The target was a hemerythrin-like domain-containing protein from Gammaproteobacteria.

Target sequence: MKMQWTDEYEIGIGVIDGQHQRIVEYINRIDDFEQSGDQEAMNDVLASLVDYTLSHFAFEEALMEDVGYQELAEHKLTHDSFRRQIERLKARHDQGEKVAVELSEMLLTWLLKHIMTDDQSYAPQVRKQLLTTPMQEQKNWVRRATERFFS

Starting minibinder sequence: SSEEEEERLKRVYKERVEEALDEYEEDYVASGGDDAEENFALFMVLLFEVQLILAEYKRVRRELRRRRQ

The two are predicted to dock like this:
Amino acid sequence: MKMQWTDEYEIGIGVIDGQHQRIVEYINRIDDFEQSGDQEAMNDVLASLVDYTLSHFAFEEALMEDVGYQELAEHKLTHDSFRRQIERLKARHDQGEKVAVELSEMLLTWLLKHIMTDDQSYAPQVRKQLLTTPMQEQKNWVRRATERFFS
Amino acid sequence: SSEEEEERLKRVYKERVEEALDEYEEDYVASGGDDAEENFALFMVLLFEVQLILAEYKRVRRELRRRRQ
């Protein structure tokens, strides 16, 4: 299924809205690969998208932990629920089911909704903390969050 | 050796993360650091770039290991 970018996905920050549009474009490419039947390319792109999604969750959780975000525990429950759904679909894929399109649609829908919800629910606290946290410490938040991915 | 190639790969992508952090610093300094909307937008761009770098690293590492199997 192809997604068109519409105003309902915009959050009014031009750079961030462009990033959301790029995510939609990547998901549409997965749909094109499914229709072409190049199964090996499809599997590689799907694996990369799953890795990106799970890495995003782990990265966000580490950053929230470092900044002391008060709703981290509830946020992690949402991530864990979605991670379990990804694992179930991945297991069906490993058993030979054709679930690539279903997984990409689930990722698109969930990621777009999650991004919009996160911006609405925690953005005021992040904006405030960015103003009160020295820029070098902000960079350290990001460094610490990335360290687990290189091990 | 295989271990040396993976360490070289890690170094390359860690450098890309540092380059993204340097670009963030430059943009942050140019903005003055006192506008909450601009700071948030710059930080979100940084997070997106870093996540893309990490995803690419994992993809390339997986391909490297596959070629050796």

All structures and binding outcomes described here were computed, and none was measured.

The first mutant changed the binder's phenylalanine 48 to methionine, lysine 58 to asparagine and arginine 61 to leucine, a combination predicted to be neutral. Position 48 moved from the target's Gln19 and Arg22 to Val15, while position 58 traded a salt bridge with target Asp51 for a hydrogen bond to Ser55. Position 61 hardly engaged the target either way. Gains and losses may have cancelled, and the starting design remained the parent sequence.

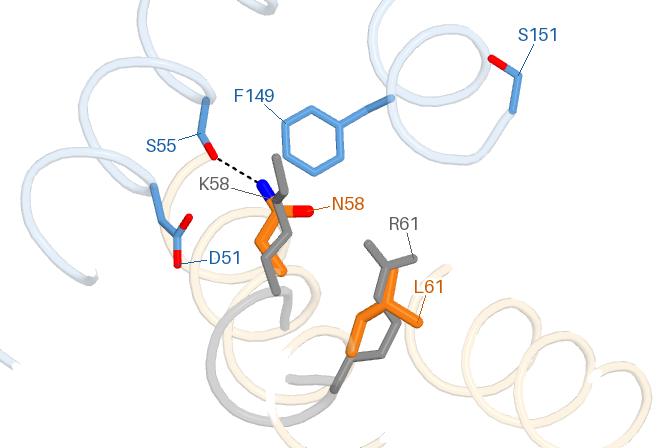
Lysine 58 to asparagine and arginine 61 to leucine, with old side chains gray, new ones orange, and target Asp51, Ser55, Phe149 and Ser151 blue. Only one of the repeated predictions is pictured each time, with dashes for its possible hydrogen bonds; some don't hold up in repeat predictions, and the text doesn't count them.

Changing phenylalanine 40 to tyrosine, in the second helix, improved the modelled interface. The phenylalanine had lain against target Ile13, Ala123, Val126, Arg127 and Leu130. In a shifted pose, the tyrosine rested on Arg127, Leu130 and Leu131 and hydrogen-bonded to the backbone of Gly12. Its hydroxyl probably supplied an anchor beside this largely nonpolar patch. Tyr40 was carried forward.

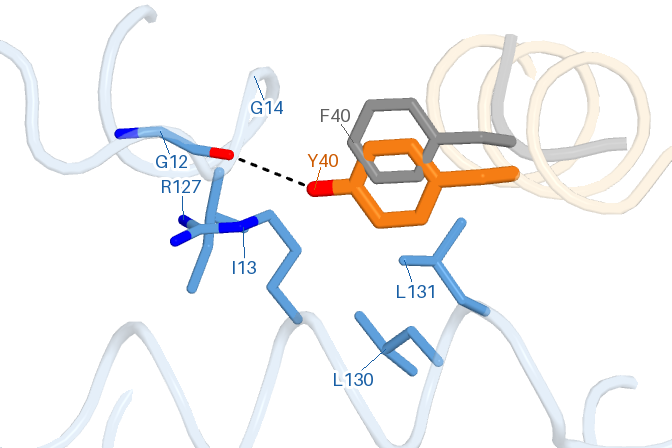
Phenylalanine 40 to tyrosine near target Gly12, Arg127, Leu130 and Leu131, with the old binder superposed on the new pose.

Taking tyrosine 40 to isoleucine was predicted to weaken binding. Isoleucine still reached target Arg127 and Leu130, but lost Leu131 and the bond to Gly12, as might be expected of a shorter side chain without a hydroxyl. Tyrosine stayed.

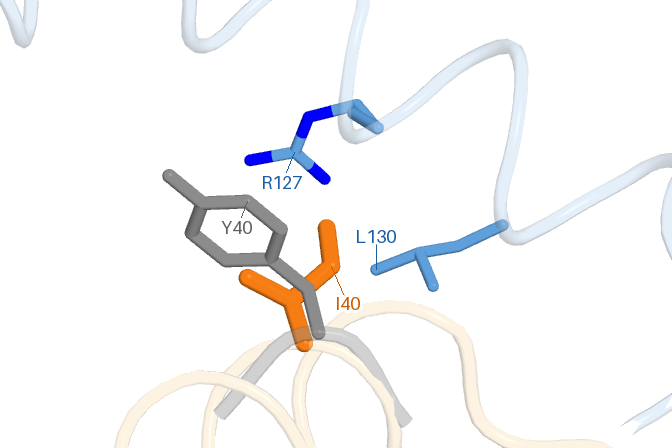
Tyrosine 40 to isoleucine beside target Arg127 and Leu130, with the poses overlaid.

The next mutant combined glutamine 51 to aspartate, lysine 58 to aspartate and arginine 66 to lysine, and was predicted to bind better. Position 51 left the target's Gln19 and Tyr52 for Val15, Gly18 and a salt bridge with Arg22. Position 58, previously marginal, hydrogen-bonded to target Tyr26 and leaned on Tyr52, while position 66 kept its bridge to Asp44. The new polar contacts may have outweighed the loss of binder Tyr40's hydrogen bond, though no single substitution could be credited. All three entered the parent sequence.

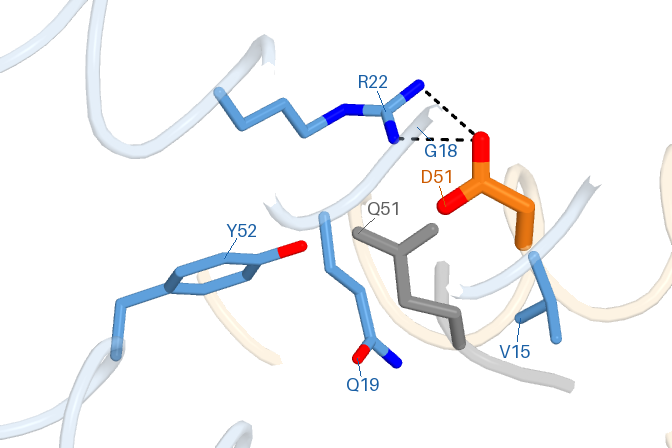
Glutamine 51 to aspartate among target Val15, Gly18, Gln19, Arg22 and Tyr52.

In the first helix, tyrosine 28 to serine left predicted binding about the same. The ring had rested on target Met135, which serine only grazed, suggesting that this contact contributed little. The substitution was not kept.

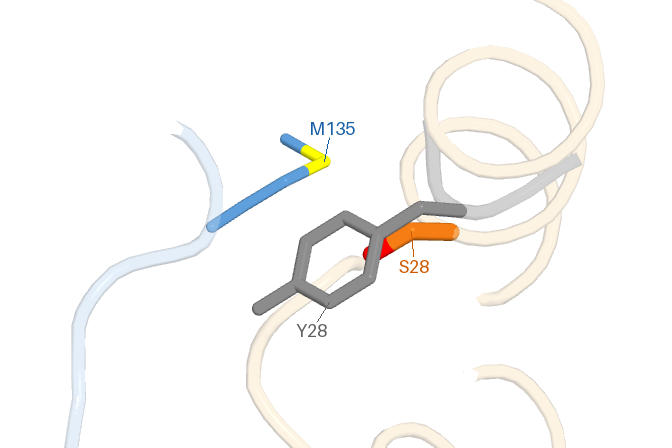
Tyrosine 28 to serine next to target Met135.

With alanine 55 to glutamate, the modelled interface deteriorated sharply. Alanine had sat against target Arg22, and glutamate preserved that contact while adding a salt bridge, so the contacts did not explain the result. Perhaps a larger, charged group was costly to accommodate near the binder's own Asp51 and Asp58. Alanine was retained.

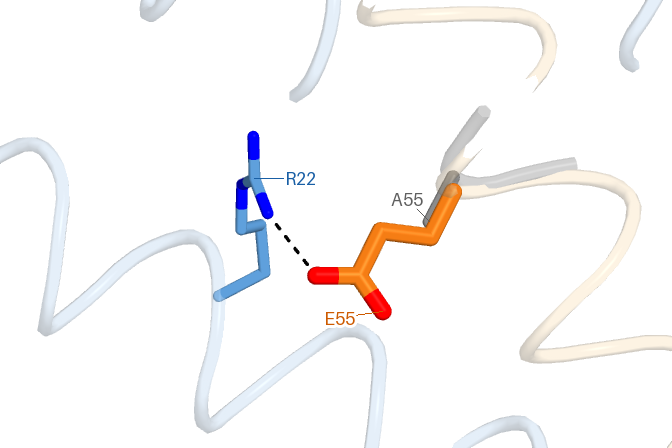
Alanine 55 to glutamate beside target Arg22.

Predicted binding was weaker after changing leucine 54 to valine. Leucine had spanned the target's Phe59, Thr146, Phe149 and Phe150, whereas valine reached only Thr146 and Phe149. The smaller side chain probably underfilled this aromatic pocket, and the parent sequence kept leucine.

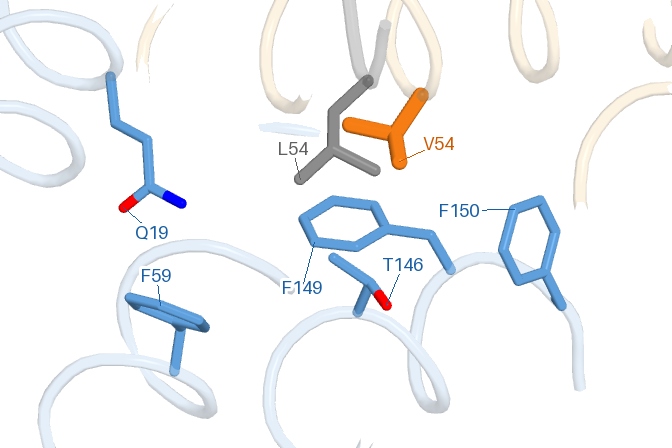
Leucine 54 to valine among target Phe59, Thr146, Phe149 and Phe150.

The substitution of arginine 62 to isoleucine was predicted to be neutral. Both residues touched target Ser48, and isoleucine also met target Asp51. That aspartate gained a salt bridge from binder Arg61 but came close to binder Asp58, so attraction and repulsion may have balanced. The parent sequence was unchanged.

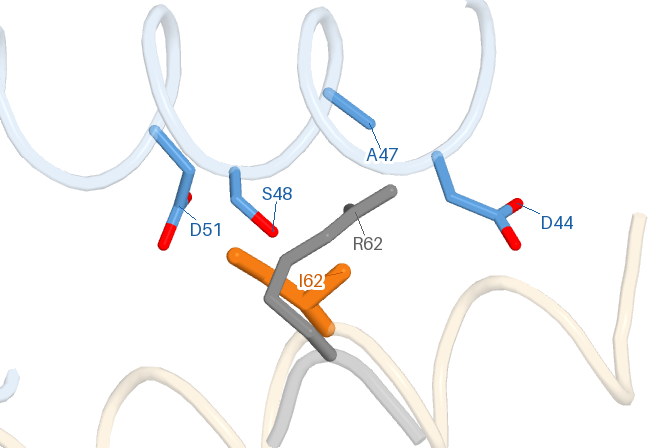
Arginine 62 to isoleucine near target Asp44, Ala47, Ser48 and Asp51.

A mutant carrying tyrosine 24 to arginine, phenylalanine 43 to lysine and aspartate 51 to asparagine was predicted to bind worse. Arg24 gave up the tyrosine's hydrogen bond to target Gln138 and most of its packing. Lys43 found backbone hydrogen bonds at target Leu130 and Thr133 but abandoned Trp141 and Val142, and Asn51 lacked the salt bridge to Arg22. Any of these losses could have been responsible, and none of the substitutions was adopted.

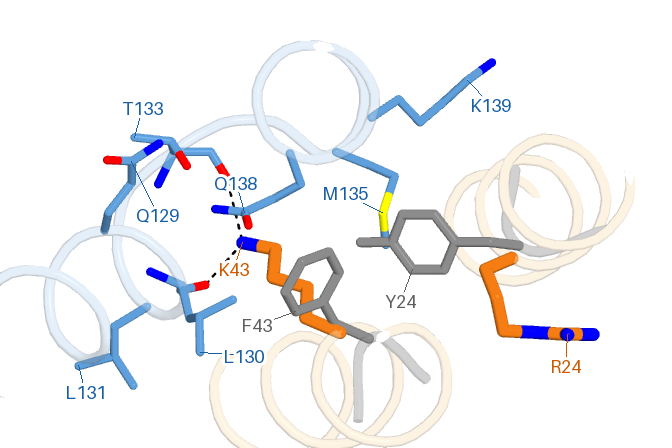
Phenylalanine 43 to lysine and tyrosine 24 to arginine around target Leu130, Thr133, Met135, Gln138 and Lys139.

Changing leucine 21 to phenylalanine was predicted to be strongly deleterious. Both side chains lay against target Lys139, Val142 and Arg143, so the contacts offered no clear cause. The rigid ring may have fitted poorly against this target helix. Leu21 remained.

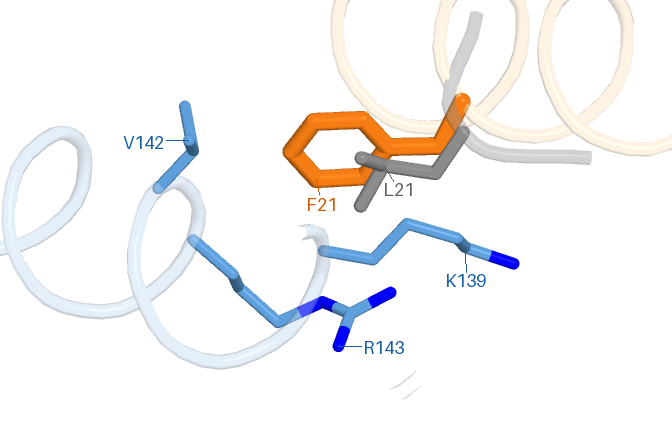
Leucine 21 to phenylalanine against target Lys139, Val142 and Arg143.

On the same binder helix, lysine 14 to methionine was predicted to strengthen binding. Lysine had touched target Glu147 and Phe150, forming a salt bridge with the former. Methionine lost the bridge but kept both neighbours and added Thr146, suggesting that nonpolar packing was worth more here than the charge pair. Met14 joined the parent sequence.

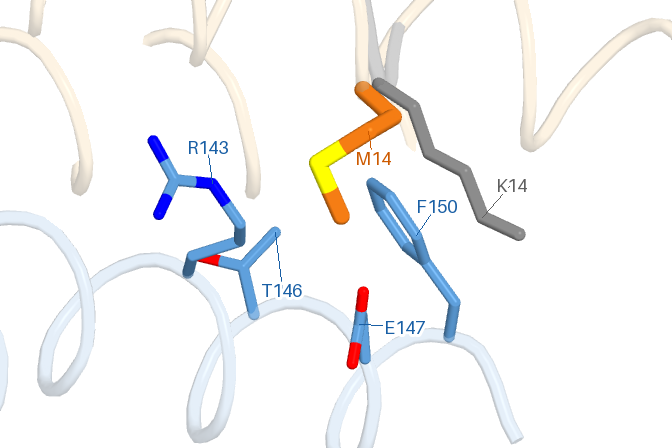
Lysine 14 to methionine near target Arg143, Thr146, Glu147 and Phe150.

The modelled interface was next tested with phenylalanine 43 to tyrosine, and it deteriorated. Tyrosine held on to target Leu130, Gln138 and Val142 and hydrogen-bonded to the Gln138 backbone, but lost Trp141. Lysine had also lost that contact, so this site seemed to prefer a wholly nonpolar ring. Phe43 was kept.

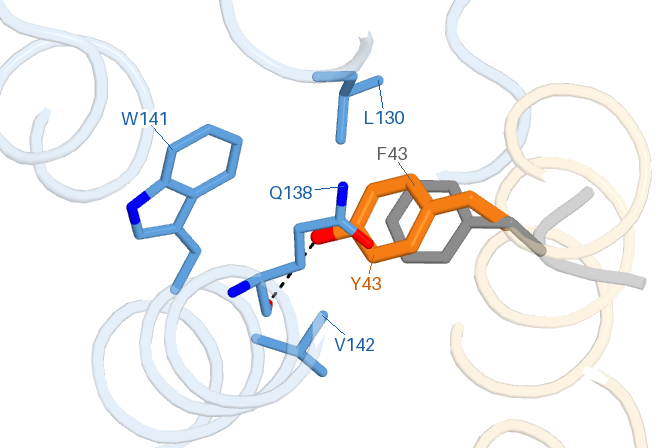
Phenylalanine 43 to tyrosine among target Leu130, Gln138, Trp141 and Val142.

Lengthening aspartate 22 to glutamate made no appreciable difference to predicted binding. The salt bridge to target Lys139 disappeared with no lasting contact in its place, which suggested that it was dispensable. The parent sequence stood.

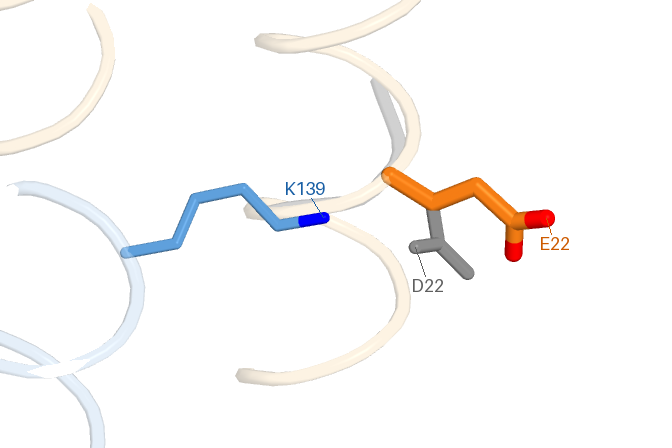
Aspartate 22 to glutamate near target Lys139.

The leucine 52 to threonine mutant was predicted to bind about as well as the parent sequence. Leucine had only brushed target Arg22 and threonine made no persistent contact, so there was apparently little to lose. It was not taken forward.

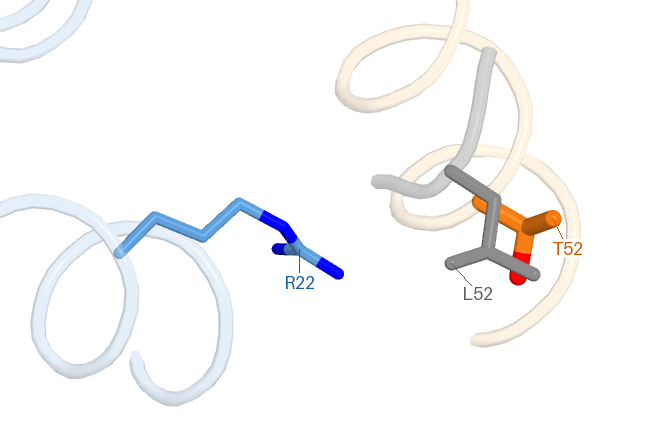
Leucine 52 to threonine near target Arg22.

Changing tyrosine 40 to leucine was predicted to be neutral. In this parent sequence the tyrosine no longer bonded to target Gly12 and simply rested on Leu131, as leucine also did. That may explain the contrast with isoleucine, which had removed an existing hydrogen bond. Tyr40 stayed.

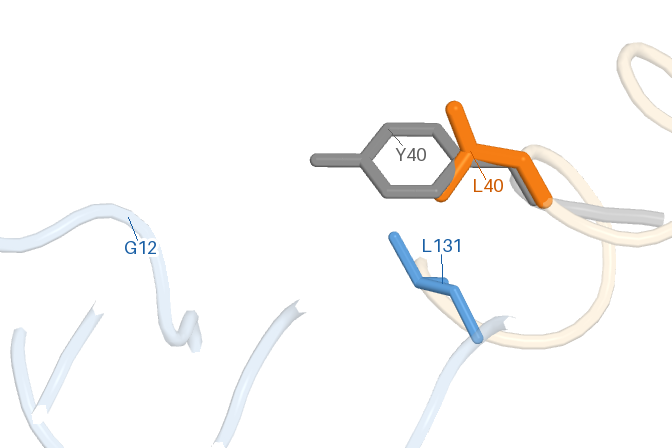
Tyrosine 40 to leucine with target Gly12 and Leu131.

Enlarging leucine 54 to phenylalanine was predicted to be beneficial. The ring kept target Phe149 and Phe150 and exchanged Phe59 for Thr146. Elsewhere, binder Tyr40 regained its bond to Gly12 and binder Glu37 paired with Arg127, although Met14 lost target Thr146 and Glu147. Together with the valine result, this suggested that the aromatic pocket rewarded bulk, though the distant adjustments may also have helped. Phe54 was adopted.

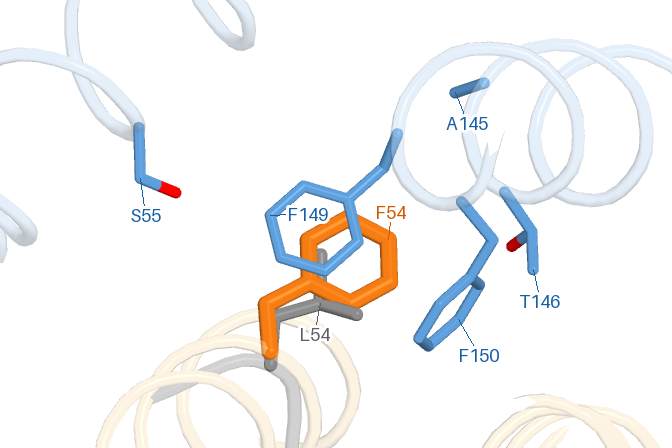
Leucine 54 to phenylalanine among target Thr146, Phe149 and Phe150, with the old binder superposed on the new pose.

That mutant was the best design overall, with a confidently modelled interface and far stronger predicted binding than the start. It carried Met14, Tyr40, Asp51, Phe54, Asp58 and Lys66.

Final sequence: SSEEEEERLKRVYMERVEEALDEYEEDYVASGGDDAEENYALFMVLLFEVDLIFAEYDRVRRELRKRRQ

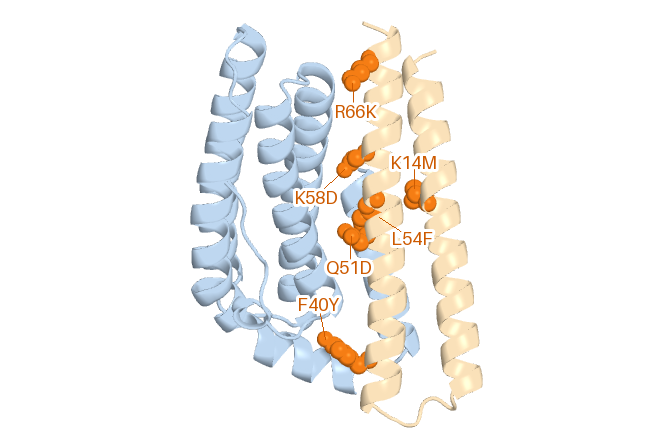
The final complex, with the target pale blue, the binder pale orange and side chains that differ from the start as orange spheres.

The predictions favored a binder that laid well-fitted nonpolar side chains along the target from Leu130 to Phe150. They preferred phenylalanine at binder position 54 and methionine at 14 around target Phe149 and Phe150, phenylalanine at 43 against Trp141, and leucine at 21 against Val142. At position 40 they favored tyrosine, apparently when its hydroxyl could reach the target's Gly12 backbone, and at 55 alanine over glutamate.

The binder's Asp51, Asp58 and Lys66 were favored only as a set, and some of their partners varied. In the final model, binder Asp51 hydrogen-bonded to target Gln19 and Tyr52, Lys66 paired with target Asp44, and Asp58 lay near the like charge of target Asp51. Binder positions 22, 28, 52 and 62 tolerated the substitutions tried. The predictions argued against shrinking position 54, placing a ring at 21, adding polarity at 43 or introducing a long acidic side chain at 55, even where the substitution brought a new hydrogen bond or salt bridge.